Designing a minibinder for a Microbulbifer STAS domain-containing protein

The target is a STAS domain-containing protein from Microbulbifer.

Target sequence: MQSGQIMVGDHQGIYVVKLVGDVRLNLCTSFDNFIDKMFSHSDFHGVVFDMHDAEGVDSTTLGLMAKIAFRCEASNGSKPVVLCEDRGLIHLLDSMGFEELMEISGDADNDAYQASPAPLQCHAPDEHSAREMVLEAHKVLMSMNEQNKETFRDLVHALETEHAAKSHSDSAQKSAASH

Starting binder sequence: MLLLEKLSRLKNAIQIDIYLTKDDDGDSYIAYVFKLWKDDKPYRVTVYYDDDGNLVDVEVEEL

In silico complex, binder last:
């Protein structure tokens, strides 16, 4: 499996996020900054996820894509377009309920290619940041529908319990059992 | 997808990931990843399904 790359660009208010290889968006803290920039622009029209070259996509990545979709709806009522011809990926997206959030298409729009996406500079997050990104992404997936909620409820509970325990395991928290 | 359904119902297992992956020939698979405990030891179990819903592989790793 090839290491992943996120490429981003925009043209006339259409923002393209191109996913290449085995993409794990939770490993790229600069992506949050790009998302904020995208939605702060007065010209914002929409988002395209170009997944033609994606070779691996996990549930954390899907959760972050769903987060973008919710922000598109909140911003101007738009739905992201996902460009994908791989039947396996289309099936995964459909099985998780993404057809309610996004327009899944096999056709590449000419405007999307004019965005000329370039690699996003990514910094690997520390363990705390990575776990928080995983937690947030799965909470977003859970909010989409009841099936996703049931699928990931126990994971989110475990991560929330582990996160709280690490915070209390600081030396200042050794005697927390007294309360 | 009988194995996946069984894993999803186990009280001592939680699903921790779903991902798409491709083999060297470009064929896509969906992997369902579980963490489960047996005899107080944690394991990661990954089950792979092809586009037709057939189980094609199972990986088990003690964590």

All structures and binding effects described here are computed, not measured.

1. The binder's Tyr19, in its first strand, rests against the target's Asp58. True or false: Tyr19Ser weakens binding? Prediction: false, binding strengthens. Serine keeps the Asp58 contact and adds none, so the contacts do not explain the gain, though a small polar side chain may sit more easily beside that acid. This variant becomes the reference, the best design so far and the basis for further changes.

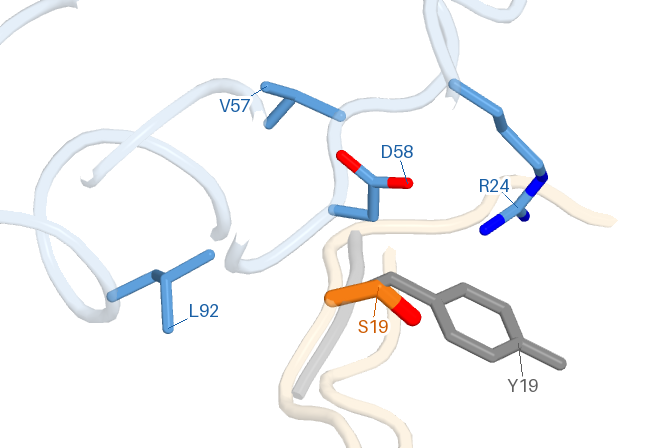
Tyr19Ser, with the old side chain in gray, the new one in orange, and target residues Arg24, Val57, Asp58 and Leu92 in blue. Dashes in these pictures mark polar contacts in a single prediction; the discussion ignores those that don't recur across predictions.

2. The binder's Ser19 touches target Asp58, while its neighbor Leu20 pairs with the backbone of target Val57 and lies against Gly88 and Leu89. What is the binding outcome of Ser19Ala + Leu20Tyr? Prediction: no meaningful shift. Alanine still touches Asp58. Tyrosine keeps leucine's contacts, adds packing with target Glu55, Val57 and Asp86, and hydrogen-bonds to Asp86. The serine hydroxyl seems dispensable, unless the two changes offset each other. The reference stays.

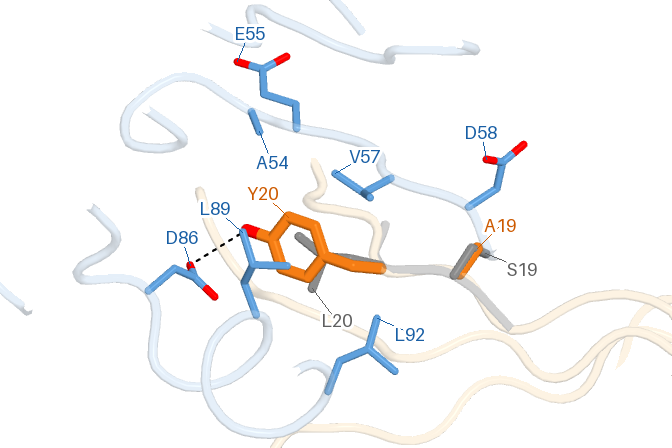
Ser19Ala + Leu20Tyr, with target residues including Glu55, Val57, Asp58 and Asp86.

3. The binder's Ile16 meets target Leu155, and Ile30, in the binder's second strand, meets target His91 and Leu92. If Ile16Thr + Ile30Leu were made, would binding suffer? Prediction: yes, it would suffer. Threonine still reaches Leu155, as binder Ile14 now does, while Leu30 keeps Leu92 but loses His91. A polar group against a hydrophobic surface could be the cost, as could the altered shape at position 30. Neither change is kept.

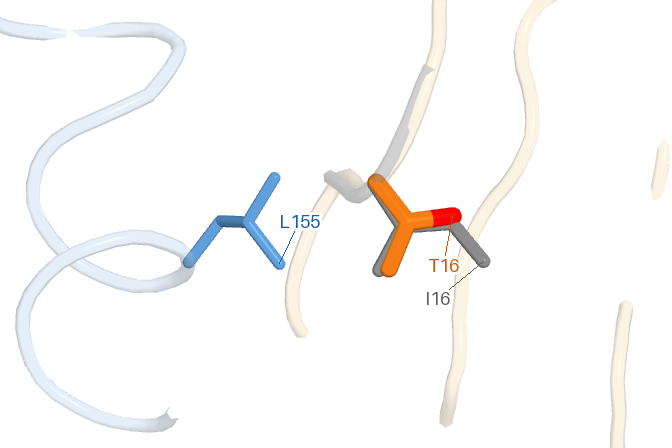
Ile16Thr beside the target's Leu155.

4. The binder's Ile18 pairs with the backbone of target Ser59 and nestles against Met96 and Phe152. Does Ile18Arg reduce binding? Prediction: yes, it reduces it. Arginine preserves the backbone pairing, touches target Leu92 and Met96, and hydrogen-bonds to the side chain and backbone of target Ser95, but it leaves Phe152. The new bonds probably cannot repay the cost of drawing a charge out of water into a largely hydrophobic patch. Isoleucine stays.

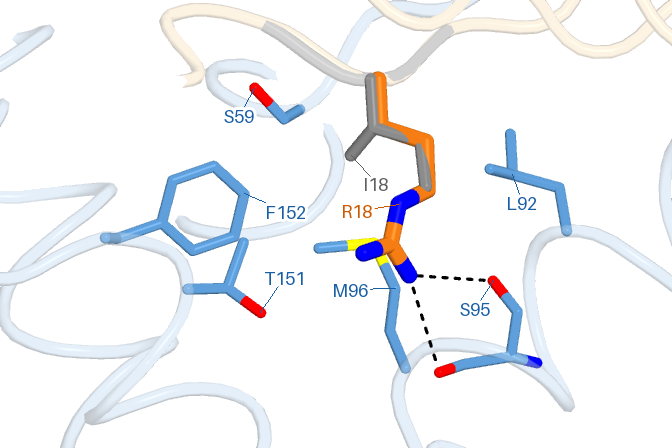
Ile18Arg among target residues Ser59, Leu92, Ser95, Met96, Thr151 and Phe152.

5. The binder's Leu20 sits on target Gly88 and Leu89, with its backbone bonded to Val57. Does a variant with Leu20Tyr alone gain or lose affinity? Prediction: neither, affinity is about the same. The ring adds contacts with target Glu55, Gly56 and Asp86, including a hydrogen bond to Asp86. That bond may simply replace one the acid would make with water, leaving little net benefit. The reference keeps leucine.

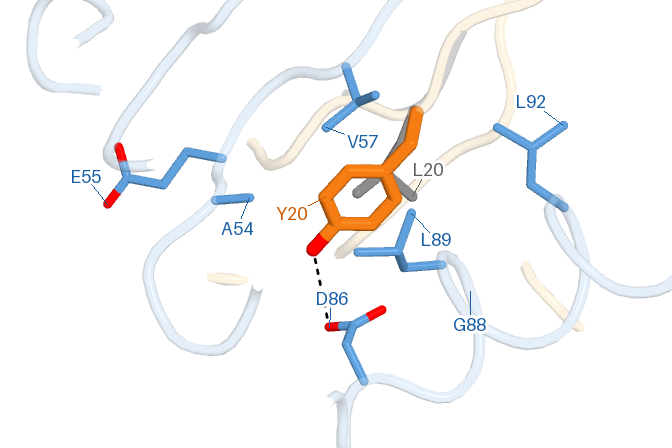
Leu20Tyr, with target residues including Glu55, Asp86, Gly88 and Leu89.

6. While binder Leu20 contacts target Val57, Gly88 and Leu89, the binder's loop residue Asp51 only grazes target Arg87 and Gly88. True or false: Leu20Trp + Asp51Gln makes a weaker binder? Prediction: false, it makes a stronger one. Tryptophan spreads over target Ala54 through Val57, Asp86 and Leu89, and hydrogen-bonds to Asp86. Glutamine settles against Arg87 and Gly88 and hydrogen-bonds to Arg87, although binder Ile30 slips off target His91. Closer packing at either changed position could explain the gain. Both changes enter the reference.

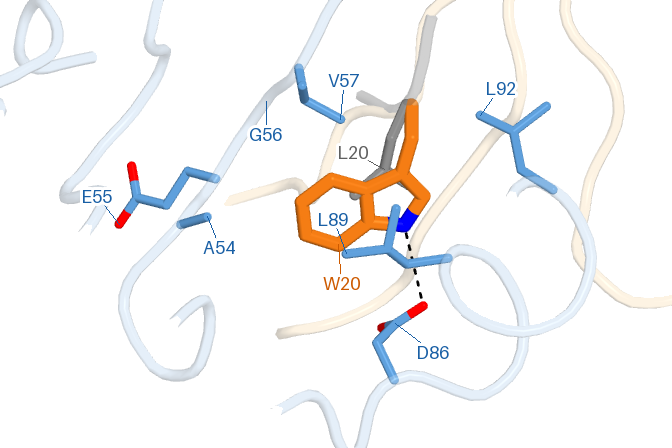
Leu20Trp, with target residues including Ala54, Glu55, Gly56, Val57, Asp86 and Leu89.

7. The binder's Trp20 now covers the target's Ala54 to Val57 stretch and Leu89, and bonds to Asp86. What does Trp20Phe do to binding? Prediction: no meaningful shift. Phenylalanine keeps the backbone pairing and picks up target Gly88, but gives up Ala54, Gly56 and the hydrogen bond to Asp86. Elsewhere, binder Asp17 is no longer close to the like-charged target Asp58, and binder Ile18 leaves target Leu92. An aromatic ring without the hydrogen bond appears sufficient here. Tryptophan remains in the reference.

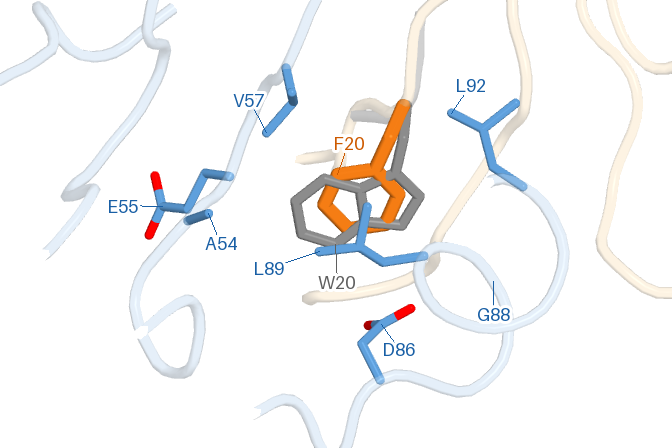
Trp20Phe, with target residues including Glu55, Val57, Asp86, Gly88 and Leu89.

8. The binder's Thr21 brushes target Glu55 and Gly56, while its Pro42, in the third strand, and Gly53, in a loop, make no lasting contact with the target. If Thr21Val + Pro42Leu + Gly53Asp were made, would binding suffer? Prediction: no, it would improve. Asp53 hydrogen-bonds to target His91, and binder Gln51 trades its packing against target Gly88 for a bond to that residue's backbone. Val21 only skims target Met1, Arg24, Glu55 and Gly56. Leu42 has no steady partner, though removing a proline may stabilize the strand. No single change can take the credit, and all three are carried forward.

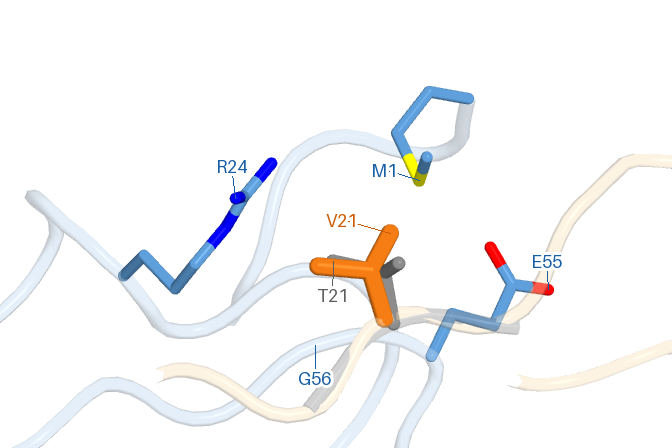
Thr21Val near target residues Met1, Arg24, Glu55 and Gly56.

9. The binder's Ile16 leans on target Leu155, and its Trp20 spans target Ala54 to Val57, Asp86, Gly88 and Leu89. Does Ile16Val + Trp20Tyr reduce binding? Prediction: no, binding holds. Valine retains Leu155, and tyrosine retains the bond to Asp86 while losing Ala54 and Gly56. Binder Ile18 gains target Met96, and binder Lys35 bonds to the backbone of target Ser178. Valine resembles threonine in shape but is nonpolar, which hints that position 16 prefers hydrophobic groups, though neither was tried alone. The reference is unchanged.

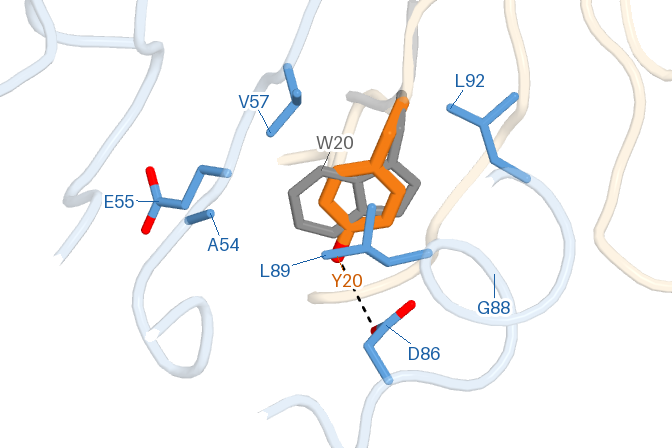
Trp20Tyr, with target residues including Ala54, Glu55, Val57 and Asp86.

10. The binder's Asp53 hydrogen-bonds to target His91. Does the Asp53Asn variant gain or lose affinity? Prediction: neither, affinity is essentially unchanged. Asparagine makes no lasting target contact. Binder Gln51 returns from bonding with target Gly88 to resting against it, and binder Trp20 loses touch with that glycine. The His91 bond thus seems to contribute little, and may not be the source of the gain in variant 8. Aspartate stays.

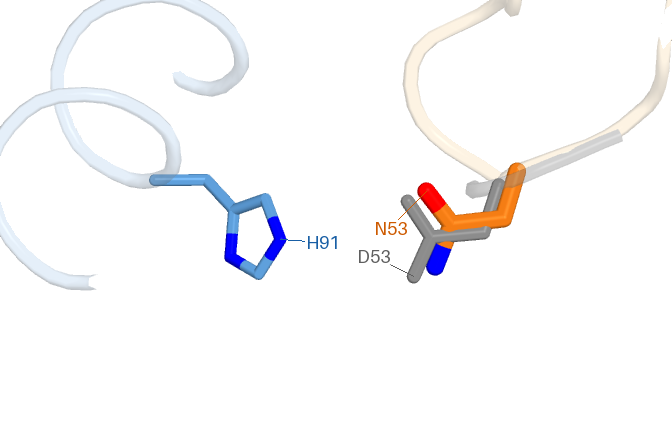
Asp53Asn and the target's His91.

11. The binder's Gln15 lies against target Thr151, and its loop residue Asp24 just reaches target Met1. True or false: Gln15Val + Asp24Tyr weakens binding? Prediction: true, it becomes much weaker. Valine makes only glancing contact with target Thr151, Phe152 and Leu155, while tyrosine touches and hydrogen-bonds to target Glu55. Binder Ile18 shifts from target Leu92 to Met96, and binder Gln51 and Asp53 lose their bonds to target Gly88 and His91. Such scattered effects suggest that the binder sits differently, and either change could be responsible. Both are dropped.

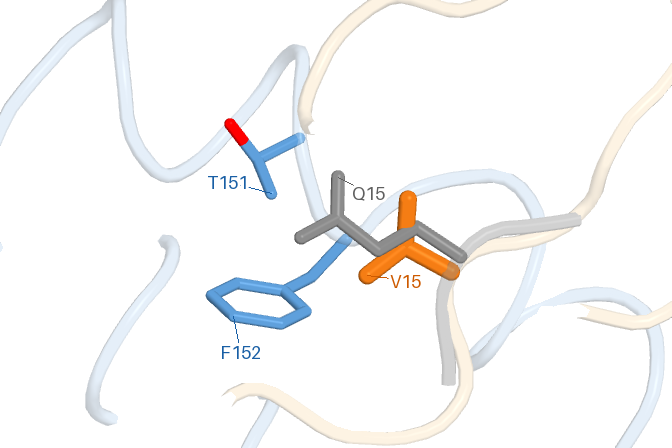
Gln15Val beside target residues Thr151 and Phe152.

12. Ser28, in the binder's second strand, hydrogen-bonds to target Asp86. What is the binding outcome of Ser28His? Prediction: a reduction. Histidine also bonds to Asp86 and adds packing against it, so the contacts alone do not explain the loss. The larger ring may crowd an acid that binder Trp20 already engages. The reference keeps serine.

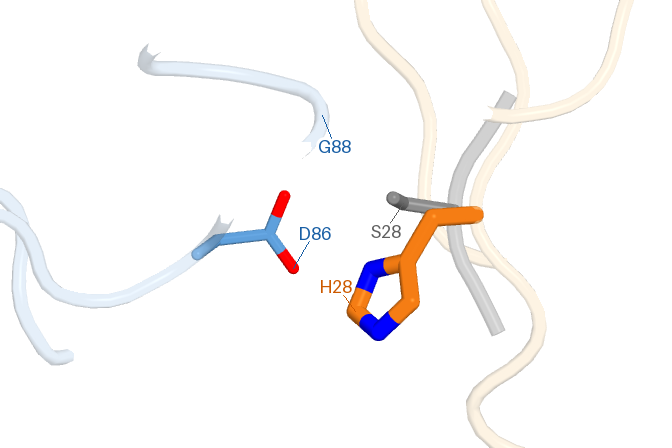
Ser28His beside target residues Asp86 and Gly88.

13. The binder's Val21 skims target Met1, Arg24, Glu55 and Gly56, and its Gln51 rests on target Arg87 while bonding to the backbone of Gly88. If Val21Leu + Gln51Glu were made, would binding suffer? Prediction: no, it would hold steady. Leucine makes firmer contact with Arg24. Glutamate keeps glutamine's contacts and forms a salt bridge with Arg87, but also lies near the negatively charged target Asp86. Attraction and repulsion may roughly cancel here. Neither change is adopted.

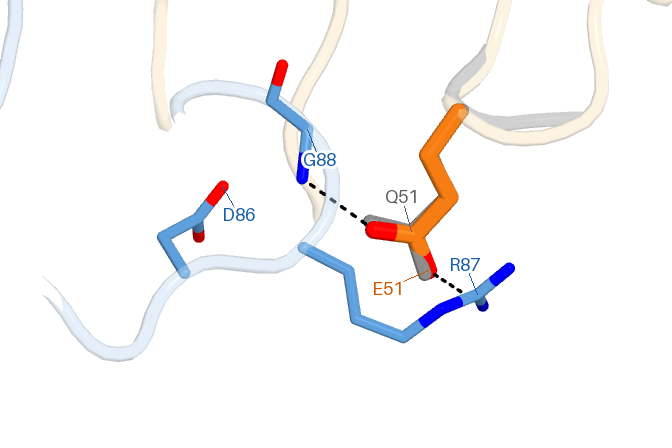
Gln51Glu with target residues Asp86, Arg87 and Gly88.

14. In the reference, binder Gln15 touches target Thr151, binder Trp20 lies between target Val57 and Asp86, and binder Gln51 engages target Arg87 and Gly88. Does Gln15Pro + Trp20Tyr + Gln51Tyr reduce binding? Prediction: yes, sharply. Proline only brushes target Thr151, Asp154 and Leu155. Tyr20 keeps most of tryptophan's contacts, and Tyr51 bonds to Arg87 and reaches target His91. However, binder Asp52 loses its salt bridge with Arg87, and binder Ile18 leaves target Leu92. Proline is a plausible culprit, since it lacks a backbone NH and distorts strands, but Tyr51 may share the blame. The reference stands.

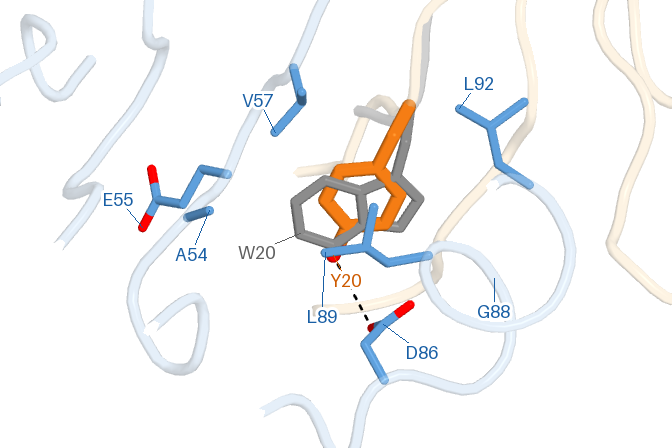
Trp20Tyr, with target residues including Glu55, Val57, Asp86 and Leu89.

15. The binder's Lys22 lies along target Glu55 and pairs with it backbone to backbone, while binder Asp53 bonds to target His91. Does the Lys22His + Asp53His variant gain or lose affinity? Prediction: it loses a great deal. His22 still touches Glu55 and bonds to its backbone, but the pairing between the two backbones is gone. His53 touches His91 without bonding, and target Gly88 loses its contact with binder Trp20 and its bond with binder Gln51. Since losing the His91 bond is tolerated in variant 10, a frayed strand end is a reasonable suspect, though the bulk of His53 may also matter. Neither change is kept.

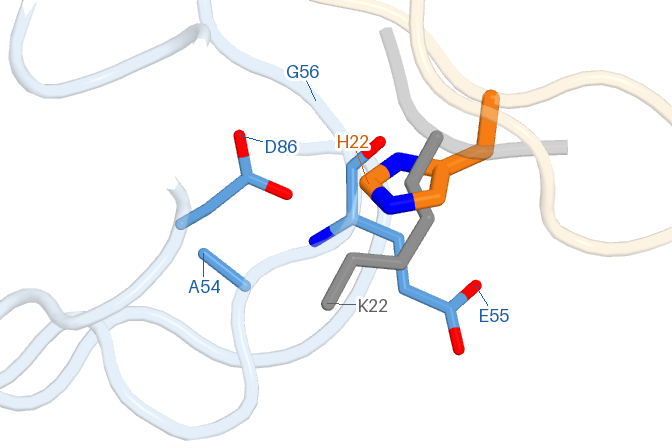
Lys22His with target residues Ala54, Glu55, Gly56 and Asp86.

16. Among the binder's loop residues, Leu10 has no steady target partner, Asp24 grazes target Met1, and Gln51 contacts target Arg87 and Gly88. True or false: Leu10Asp + Asp24Glu + Gln51Glu makes a weaker binder? Prediction: false, binding barely shifts. Asp10 and Glu24 make no lasting contact with the target, which probably explains why they are tolerated. Glu51 again forms a salt bridge with Arg87, bonds to Gly88 and sits near target Asp86. The reference stays as it is.

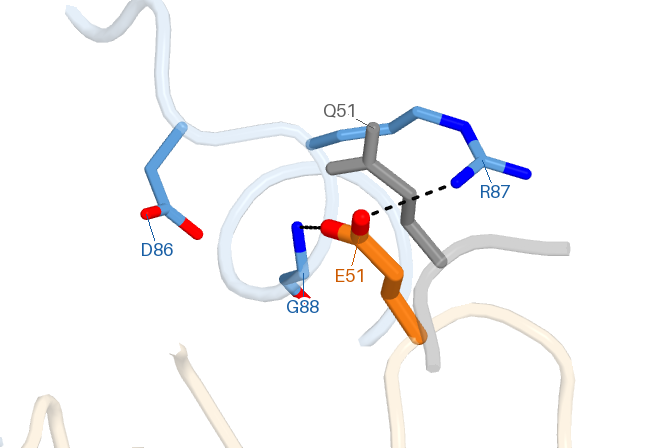
Gln51Glu beside the target's Asp86, Arg87 and Gly88.

17. The binder's Trp20 covers target Ala54 to Val57 and bonds to Asp86, and its Gln51 meets target Arg87 and Gly88. What is the binding outcome of Trp20Tyr + Gln51Glu? Prediction: no meaningful shift. Tyrosine keeps the Asp86 bond but loses Ala54 and Gly56, and binder Ile18 moves from target Leu92 to Met96. Glutamate forms the Arg87 salt bridge, this time without approaching Asp86 or bonding to Gly88. Repulsion is therefore unlikely to be the whole reason this bridge brings no gain, and competition from water may also limit it. Neither change is carried forward.

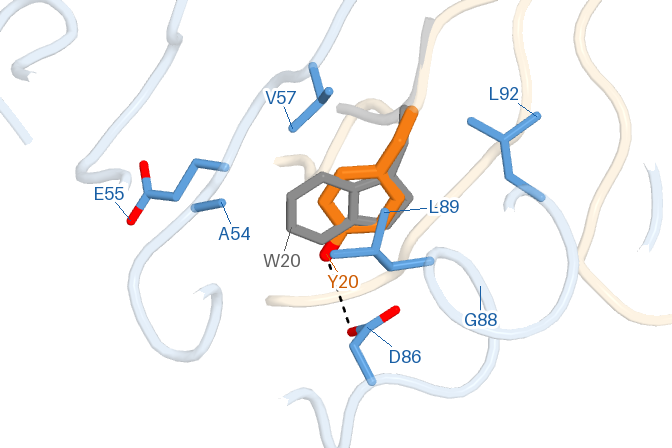
Trp20Tyr, with target residues including Ala54, Val57, Asp86 and Gly88.

The best design overall is variant 8, which carries Tyr19Ser + Leu20Trp + Thr21Val + Pro42Leu + Asp51Gln + Gly53Asp. It is predicted to bind far better than the starting design, and its interface is modelled with confidence.

Final binder sequence: MLLLEKLSRLKNAIQIDISWVKDDDGDSYIAYVFKLWKDDKLYRVTVYYDQDDNLVDVEVEEL

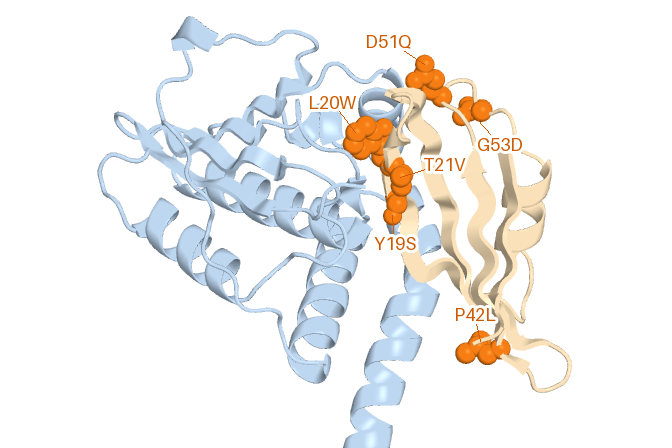
The final complex, with the target in pale blue, the binder in pale orange, and side chains that differ from the start as orange spheres.

The predictions favor a binder whose first strand pairs with the target's backbone, joining binder Ile18, Trp20 and Lys22 to target Ser59, Val57 and Glu55. Hydrophobic side chains cover the nearby helices: binder Ile14 and Ile16 meet target Leu155, binder Ile18 meets target Leu92 and Phe152, and binder Ile30 also meets Leu92. Small residues are favored at binder position 19, beside target Asp58, and at 28, where serine bonds to target Asp86. Position 20 accepts tryptophan, tyrosine or phenylalanine about equally. In the binder's loop, glutamine or glutamate at 51 works alongside Asp52 to engage target Arg87, and 53 takes aspartate or asparagine.

The predictions argue against arginine at binder position 18 and bulky rings at 19 or 28, even when a larger residue adds contacts. They also favor keeping Gln15, Lys22, Ile30 and a nonpolar residue at 16, and call for caution with tyrosine at 24 or 51 and histidine at 53, although that evidence comes only from combined changes. An extra hydrogen bond or salt bridge often leaves predicted binding where it was, so intact strand pairing and well-fitted side chains appear to matter more.